# Shaping a minibinder against a putative NAD(P)H nitroreductase

The target is a putative NAD(P)H nitroreductase, possibly just one domain of it. Its binding site spans helices and loops, combining aromatic side chains with polar groups.

Target sequence: MPDALDLLKTRRSLKPLEMTGPGPSPAELETILTIGARVPDHGKIVPWRFIVFEGDARAKAGEIFAKVFRAKNVTATPDQVETEKKRFTHAPLVIGVVSKTSKHPKVPPWEQELSAGASAMNIVHAAHALGYVANWLTGWMAFDRDVLNALGLNEDEKIAGFIHIGKSERPTDDRPRPALSDIVTRF

Starting binder, 86 residues: SRKRRKIMAILERYLRKAEEAENADFVHLAMQGLHTALGKQAKEKGDPEALEVAKKLQDLIHELFKYGDATLDEAQEKLKEFVRAQ

Computed backbone of the complex, before any changes:
């Protein structure tokens, strides 16, 4: 496992199409989800939850995407529908991070949503710490209510992200980062 | 023509929705809505030009979003170029 500082300085997302198997073991997945649940949220609200897509569940999610996409894109070719159907099948594991906000006397929805984002990022870090690569994605399916209803989300829930997790056979070059002078103000 | 003016009205309505989008995924959804509206015009009004525009739009949607890396600005500009070309 990499040193934590080295990981935080160097980790890099990989496109799901470039990921390989195998995915995390059951014990590794439990570790990833446990770390995802270890975030500040000002109490016991737990304003997020996880949906795990592994094995056949990835293809079952793809059938939902294909069905909704075809209904809304009636001129789509079989190849175009297939692209959407395969979205969750490139990586061996996808974790849906659900933002689950509620009215609370002390914790506004904004802070609850920030907690879901922190959870998603912890999942990404945990995957890399275990020797996997991860990519935090959305896509149209993260915002389409017909898809979300079919995935079991209620009307108050949103997808914070779909975290695609797999192995990398080759390192990816780093990308430019913003200059600190552009994003830091000394008060 | 009346049918062509209707197609352009539909295109402009959804271009405005896409210009208000806060990320590329909402542009994608607006383009899917546009495709649905053009499909209805083609089927319900017997408008083959609306069907041809819908087919071209679907090709644009696919090329723009197939890798999941389109930016908001790129998606908005490509749709604007598409609408202007009709």
């Amino acid at each position: 496992m990499p040193d934590a500082l080295d990981l935080l300085k160097t980790r890099r997302s990989l496109k799901p199409l470039e990921m390989t198997g195998p995915g995390p073991s059951p014990a590794e997945l439990e570790t990833i989800l446990t770390i995802g649940a270890r975030v500040p949220d000002h109490g016991k609200i737990v304003p997020w939850r996880f949906i795990v897509f592994e094995g056949d569940a990835r293809a079952k999610a793809g059938e939902i995407f294909a069905k909704v996409f075809r209904a809304k894109n009636v001129t789509a070719t079989p190849d175009q529908v297939e692209t959407e159907k395969k979205r969750f099948t490139h990586a061996p594991l996808v974790i849906g991070v659900v933002s689950k906000t509620s009215k609370h006397p002390k914790v506004p929805p904004w802070e609850q949503e920030l907690s879901a984002g922190a959870s998603a990022m912890n999942i990404v870090h945990a995957a890399h710490a275990l020797g996997y690569v991860a990519n935090w994605l959305t896509g149209w399916m993260a915002f389409d209510r017909d898809v979300l209803n079919a995935l079991g989300l209620n009307e108050d829930e949103k997808i914070a992200g779909f975290i695609h997790i797999g192995k990398s056979e080759r390192p990816t070059d780093d990308r430019p980062r913003p200059a600190l002078s552009d994003i830091v103000t000394r008060f | 023509s009346r049918k062509r003016r209707k197609i352009m009205a539909i295109l402009e309505r959804y271009l405005r929705k896409a210009e208000e989008a806060e990320n590329a995924d909402f542009v994608h959804l607006a383009m899917q809505g546009l495709h649905t509206a053009l499909g209805k015009q083609a089927k319900e009004k017997g408008d083959p030009e609306a069907l041809e525009v819908a087919k071209k739009l679907q090709d644009l949607i696919h090329e723009l979003f197939k890798y999941g890396d389109a930016t908001l600005d790129e998606a908005q500009e490509k749709l604007k170029e598409f609408v202007r070309a009709q």

Binder helix 2 lies against target Trp140 and Phe143 and reaches the target loop from Asn73 to Ala76. Binder helix 3 and the following loop meet target Thr75, Gln80, Arg87 and Leu17.

All structures and binding outcomes here come from computation, not measurement. Each variant is made from, and compared with, the baseline, meaning the best design so far.

## Helix 2 and the loop before it

What does L29V do, given that binder Leu29 rests against target Trp140 and Phe143?

Prediction: It is predicted to impair binding. Val29 keeps Trp140 but loses Phe143, and binder Gln32 loses its hydrogen bond to target Asn73. Valine probably fits this aromatic surface less well than leucine.

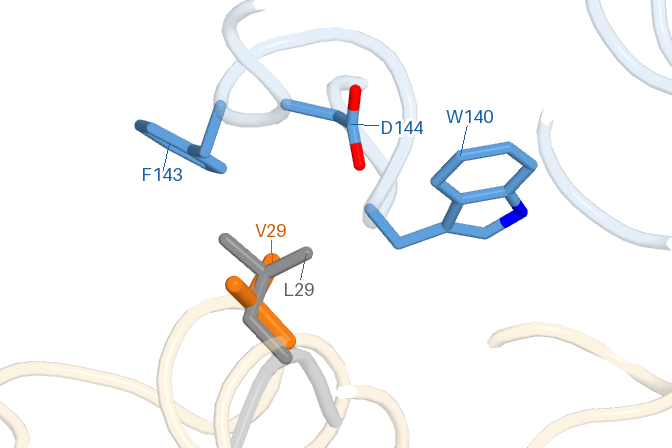
L29V, with the old side chain gray, the new one orange, and target Trp140, Phe143 and Asp144 blue. These views use one predicted model apiece and draw its polar contacts as dashes; the description keeps to bonds found in a majority of the models.

How do D25K and H35T fare together? Binder Asp25 hydrogen-bonds to target Thr138 and the Gly139 backbone and touches Phe143. Binder His35 lies along target Asn73 to Thr75, hydrogen-bonding to Thr75.

Prediction: The pair is predicted to impair binding greatly, and the binder cannot be placed reliably. Lysine cannot accept hydrogen bonds as aspartate does, and threonine has less reach than histidine, so either could be responsible.

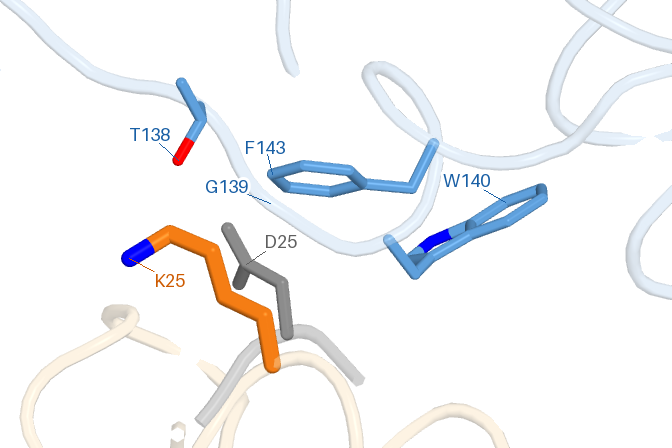
D25K beside target Thr138, Gly139, Trp140 and Phe143.

What about N23H, where the binder's loop residue Asn23 only grazes target Phe143?

Prediction: This edit is predicted to improve binding greatly, and it joins the baseline. His23 just brushes target Thr138, so the contacts do not explain the gain.

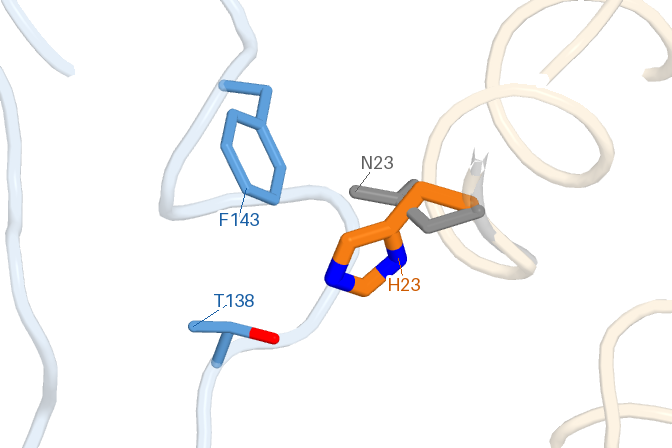
N23H near target Thr138 and Phe143.

## Helix 2 and the loop after helix 3

What happens with D25N plus Y67D? Binder Asp25 bonds to target Thr138 and Gly139, while binder Tyr67 leans on target Leu17.

Prediction: Together they are predicted to impair binding severely. Asn25 keeps the Thr138 bond and the packing but loses the bond to the Gly139 backbone. Asp67 leaves Leu17 and skims target Arg87, and binder Gln32 loses contact with target Phe69. This variant alone cannot separate the edits.

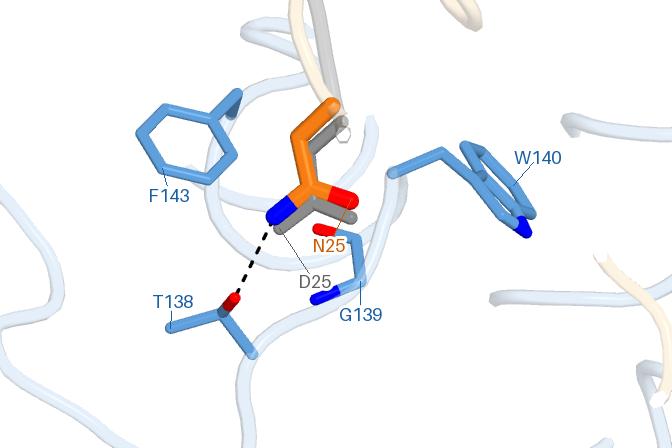
D25N with target Thr138, Gly139, Trp140 and Phe143.

How does L29I fare, rebranching the binder side chain that meets target Trp140 and Phe143?

Prediction: A large impairment of binding is predicted. Ile29 still touches both rings, so the contacts offer no explanation. Like valine, isoleucine branches next to the backbone, which may suit this helix and surface poorly.

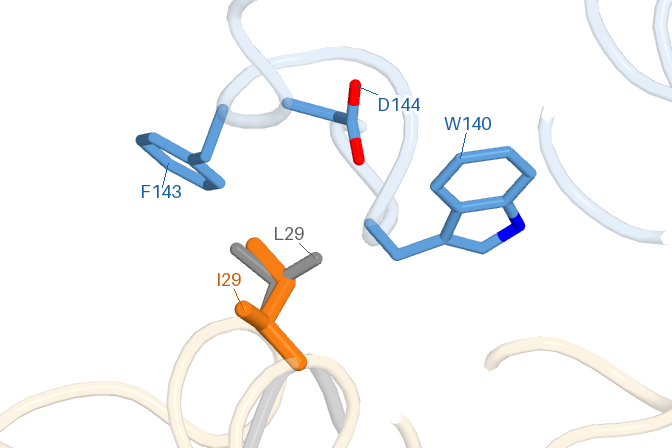
L29I against target Trp140, Phe143 and Asp144.

What does Y67D do alone, replacing the binder ring that rests on target Leu17?

Prediction: It is predicted to impair binding. Asp67 makes no lasting target contact, probably because a short, charged group cannot cover leucine as tyrosine does. The larger loss when D25N accompanies it suggests that D25N carries its own cost.

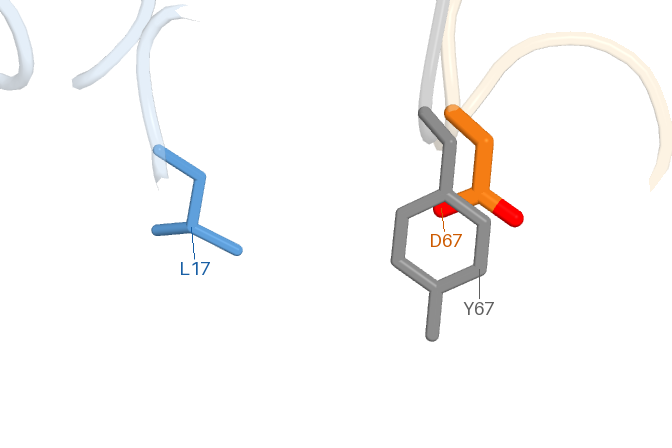
Y67D near target Leu17.

And K66I, where binder Lys66 hydrogen-bonds through its backbone to target Arg87?

Prediction: The edit is predicted to impair binding sharply, leaving no dependable model of the complex. A backbone bond needs no particular side chain, but isoleucine may change the loop shape that presents it.

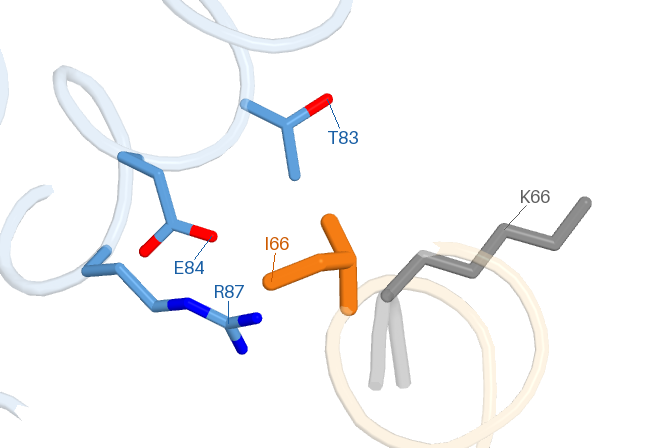
K66I with target Thr83, Glu84 and Arg87.

## The aromatic patch and the loop around target Thr75

What follows from D25G, at the binder aspartate that bonds to target Thr138 and Gly139?

Prediction: Binding is predicted to be greatly impaired, and the binder's position becomes uncertain. Glycine has no side chain to accept those bonds and may also loosen helix 2.

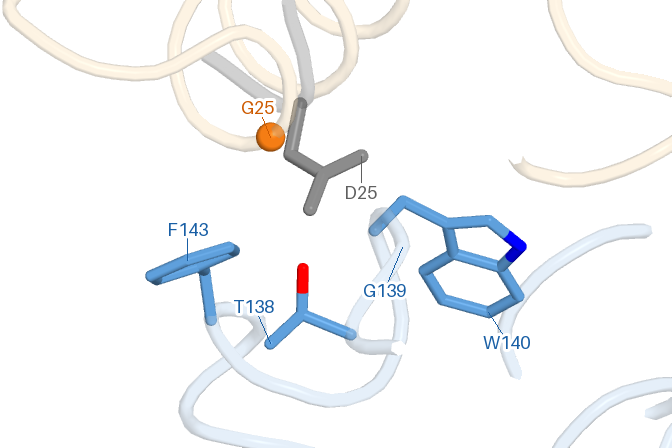
D25G beside target Thr138, Gly139, Trp140 and Phe143.

What does L29S do where binder Leu29 covers target Trp140 and Phe143?

Prediction: Serine is predicted to impair binding heavily. Ser29 merely grazes Trp140, and binder Gln32 loses its hydrogen bond and packing with target Asn73. A small polar group probably leaves the rings poorly covered.

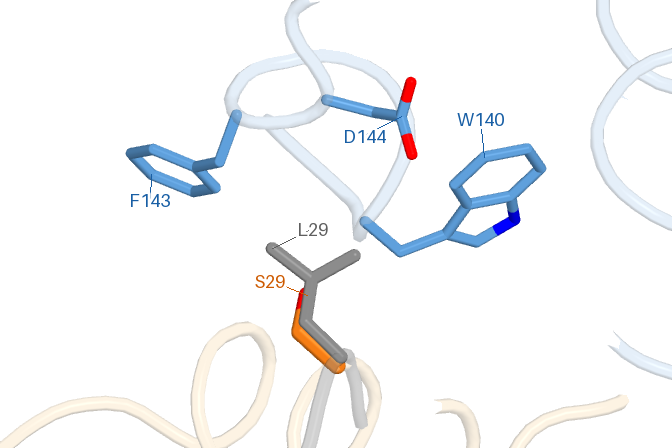
L29S facing target Trp140, Phe143 and Asp144.

How about H23F with L51R? Binder His23 brushes target Thr138, and binder Leu51, on helix 3, lightly touches target Thr75.

Prediction: The combination is predicted to impair binding greatly, with no trustworthy placement on the target. Such faint original contacts do not explain the loss, and neither edit can be singled out.

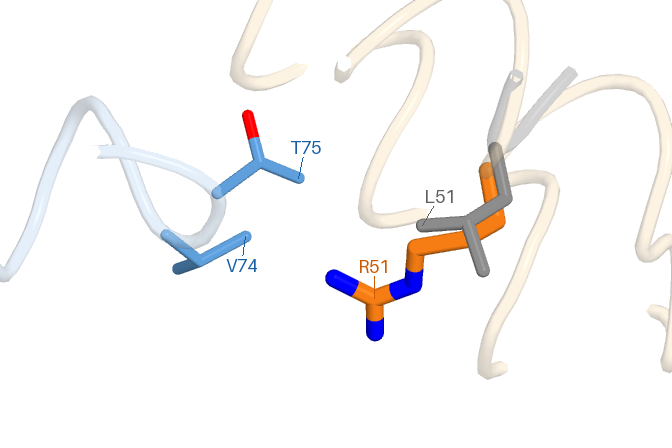
L51R near target Val74 and Thr75.

What does H23V do at the binder histidine that skims target Thr138?

Prediction: It is predicted to impair binding severely. Val23 has no persistent target contact, and binder Gln32 loses its hold on target Asn73. Position 23 may act indirectly, through the loop's shape and the seating of helix 2.

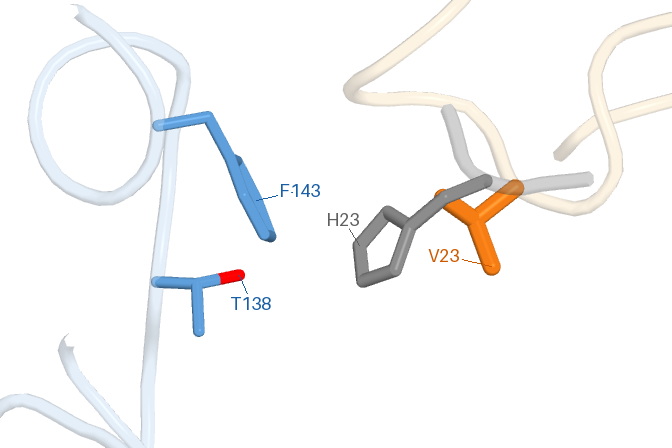
H23V near target Thr138 and Phe143.

What comes of L29A with D59I? Binder Leu29 meets target Trp140 and Phe143, and binder Asp59, on helix 3, hydrogen-bonds to target Gln80.

Prediction: These edits are predicted to impair binding greatly, and no reliable bound arrangement emerges. Alanine offers less nonpolar surface, and isoleucine's side chain cannot hydrogen-bond, so both may contribute.

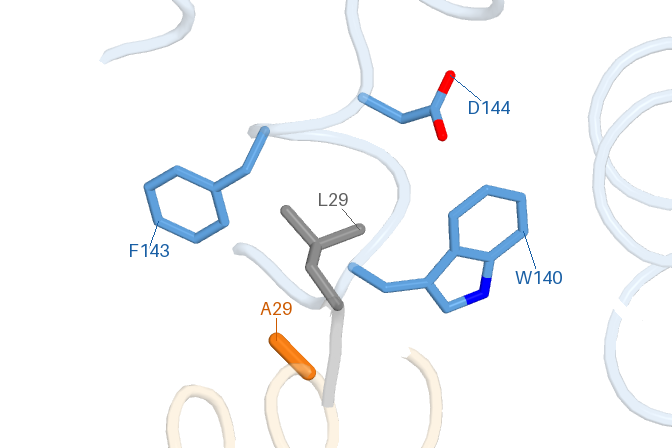
L29A with target Trp140, Phe143 and Asp144.

How do H28D and H35Q fare? On helix 2, binder His28 rests against target Trp140. Binder His35 lies along target Asn73, Val74 and Thr75, hydrogen-bonding to Thr75 and the Lys72 backbone.

Prediction: The pair is predicted to improve binding, and both edits join N23H in the baseline. Asp28 still meets Trp140. Gln35 keeps the Asn73 contact and Thr75 bond but gives up Val74 and Lys72.

New hydrogen bonds link the backbones of binder Thr36 and target Lys72, the binder Ala54 backbone and target Thr75, and binder Gln58 and target Asn73. The binder may settle more snugly around this polar loop, though neither edit can take the credit alone.

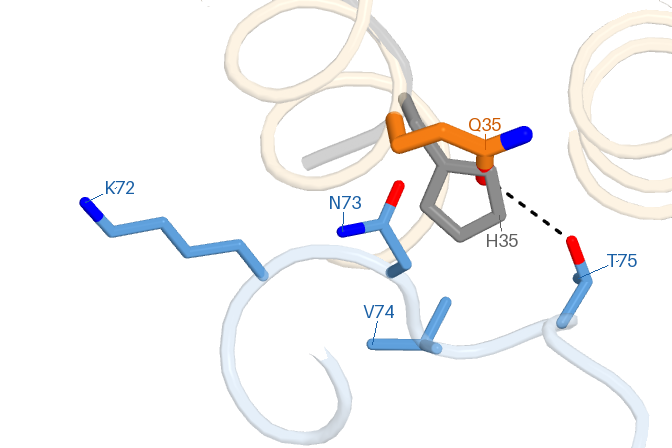
H35Q alongside target Lys72, Asn73, Val74 and Thr75.

## Helix 2 against target Thr138 to Asp144

What does D25G do on this baseline, where binder Asp25 still bonds to target Thr138 and Gly139?

Prediction: Again it is predicted to impair binding greatly, with the binder's placement unresolved. The added bonds elsewhere apparently cannot make up for the aspartate.

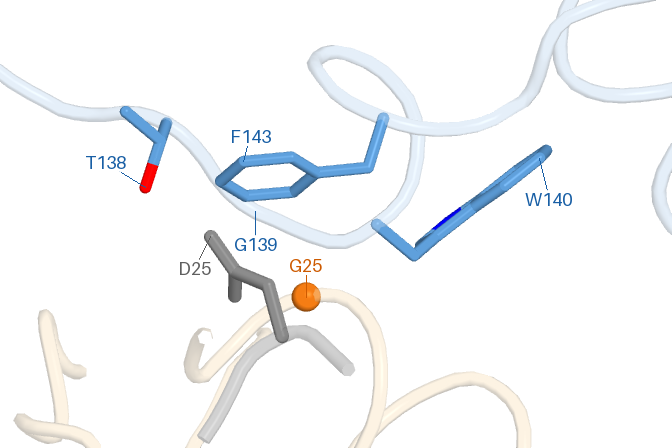
D25G with target Thr138, Gly139, Trp140 and Phe143.

What about H23L with L29V? Binder His23 now grazes target Thr138 and Phe143, while binder Leu29 contacts target Trp140, Phe143 and Asp144.

Prediction: Binding is predicted to be severely impaired, and the complex cannot be modelled with confidence. The earlier L29V and H23V variants suggest that both positions could contribute.

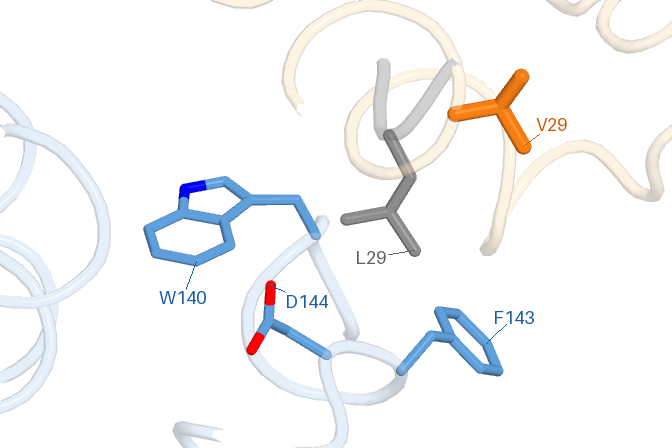
L29V, with the variant laid onto the earlier design's pose, beside target Trp140, Phe143 and Asp144.

How does L29I fare here, with binder Leu29 touching target Asp144 as well as Trp140 and Phe143?

Prediction: It is predicted to impair binding greatly, this time without a dependable placement. Isoleucine matches leucine in size and nonpolar character, so shape is the likely difference.

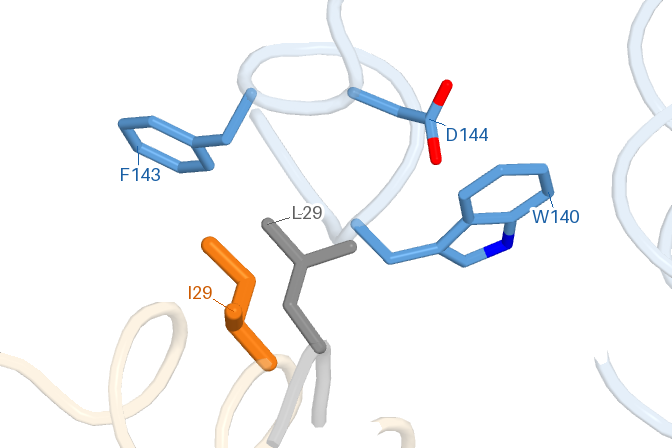
L29I near target Trp140, Phe143 and Asp144.

## The whole interface

The best design carries N23H, H28D and H35Q, and is predicted to bind far better than the start, with a confidently modelled interface.

Final sequence: SRKRRKIMAILERYLRKAEEAEHADFVDLAMQGLQTALGKQAKEKGDPEALEVAKKLQDLIHELFKYGDATLDEAQEKLKEFVRAQ

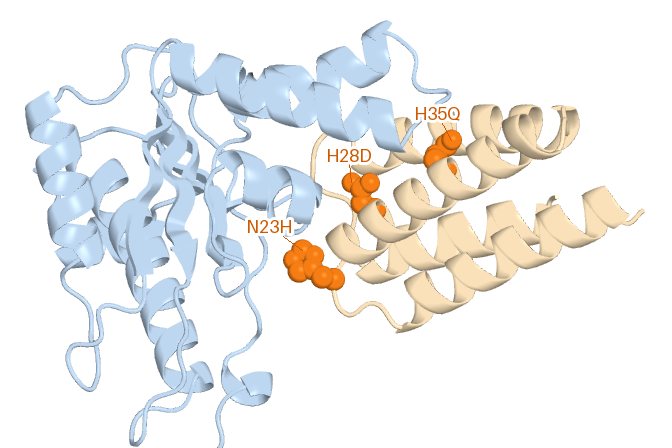
The final complex, with the target pale blue, the binder pale orange, and side chains that differ from the start as orange spheres.

The predictions favor a binder with aspartate at 25, accepting hydrogen bonds from target Thr138 and Gly139, and leucine at 29, covering target Trp140 and Phe143. They favor histidine at 23 despite its faint contacts, and Asp28 with Gln35 as a pair. Polar binder residues Gln32, Gln35, Thr36 and Gln58 engage the target from Lys72 to Thr75.

Beyond helix 3, the predictions favor keeping binder Lys66, whose backbone bonds to target Arg87, and the Tyr67 ring against target Leu17. The final model also shows binder Asp59 bonding to target Gln80 and binder Asp69 forming a salt bridge with target Lys15, though no variant isolates either.

The binder choices they disfavor are glycine, and probably asparagine, at 25; valine, isoleucine or serine at 29; valine at 23; isoleucine at 66; and aspartate at 67.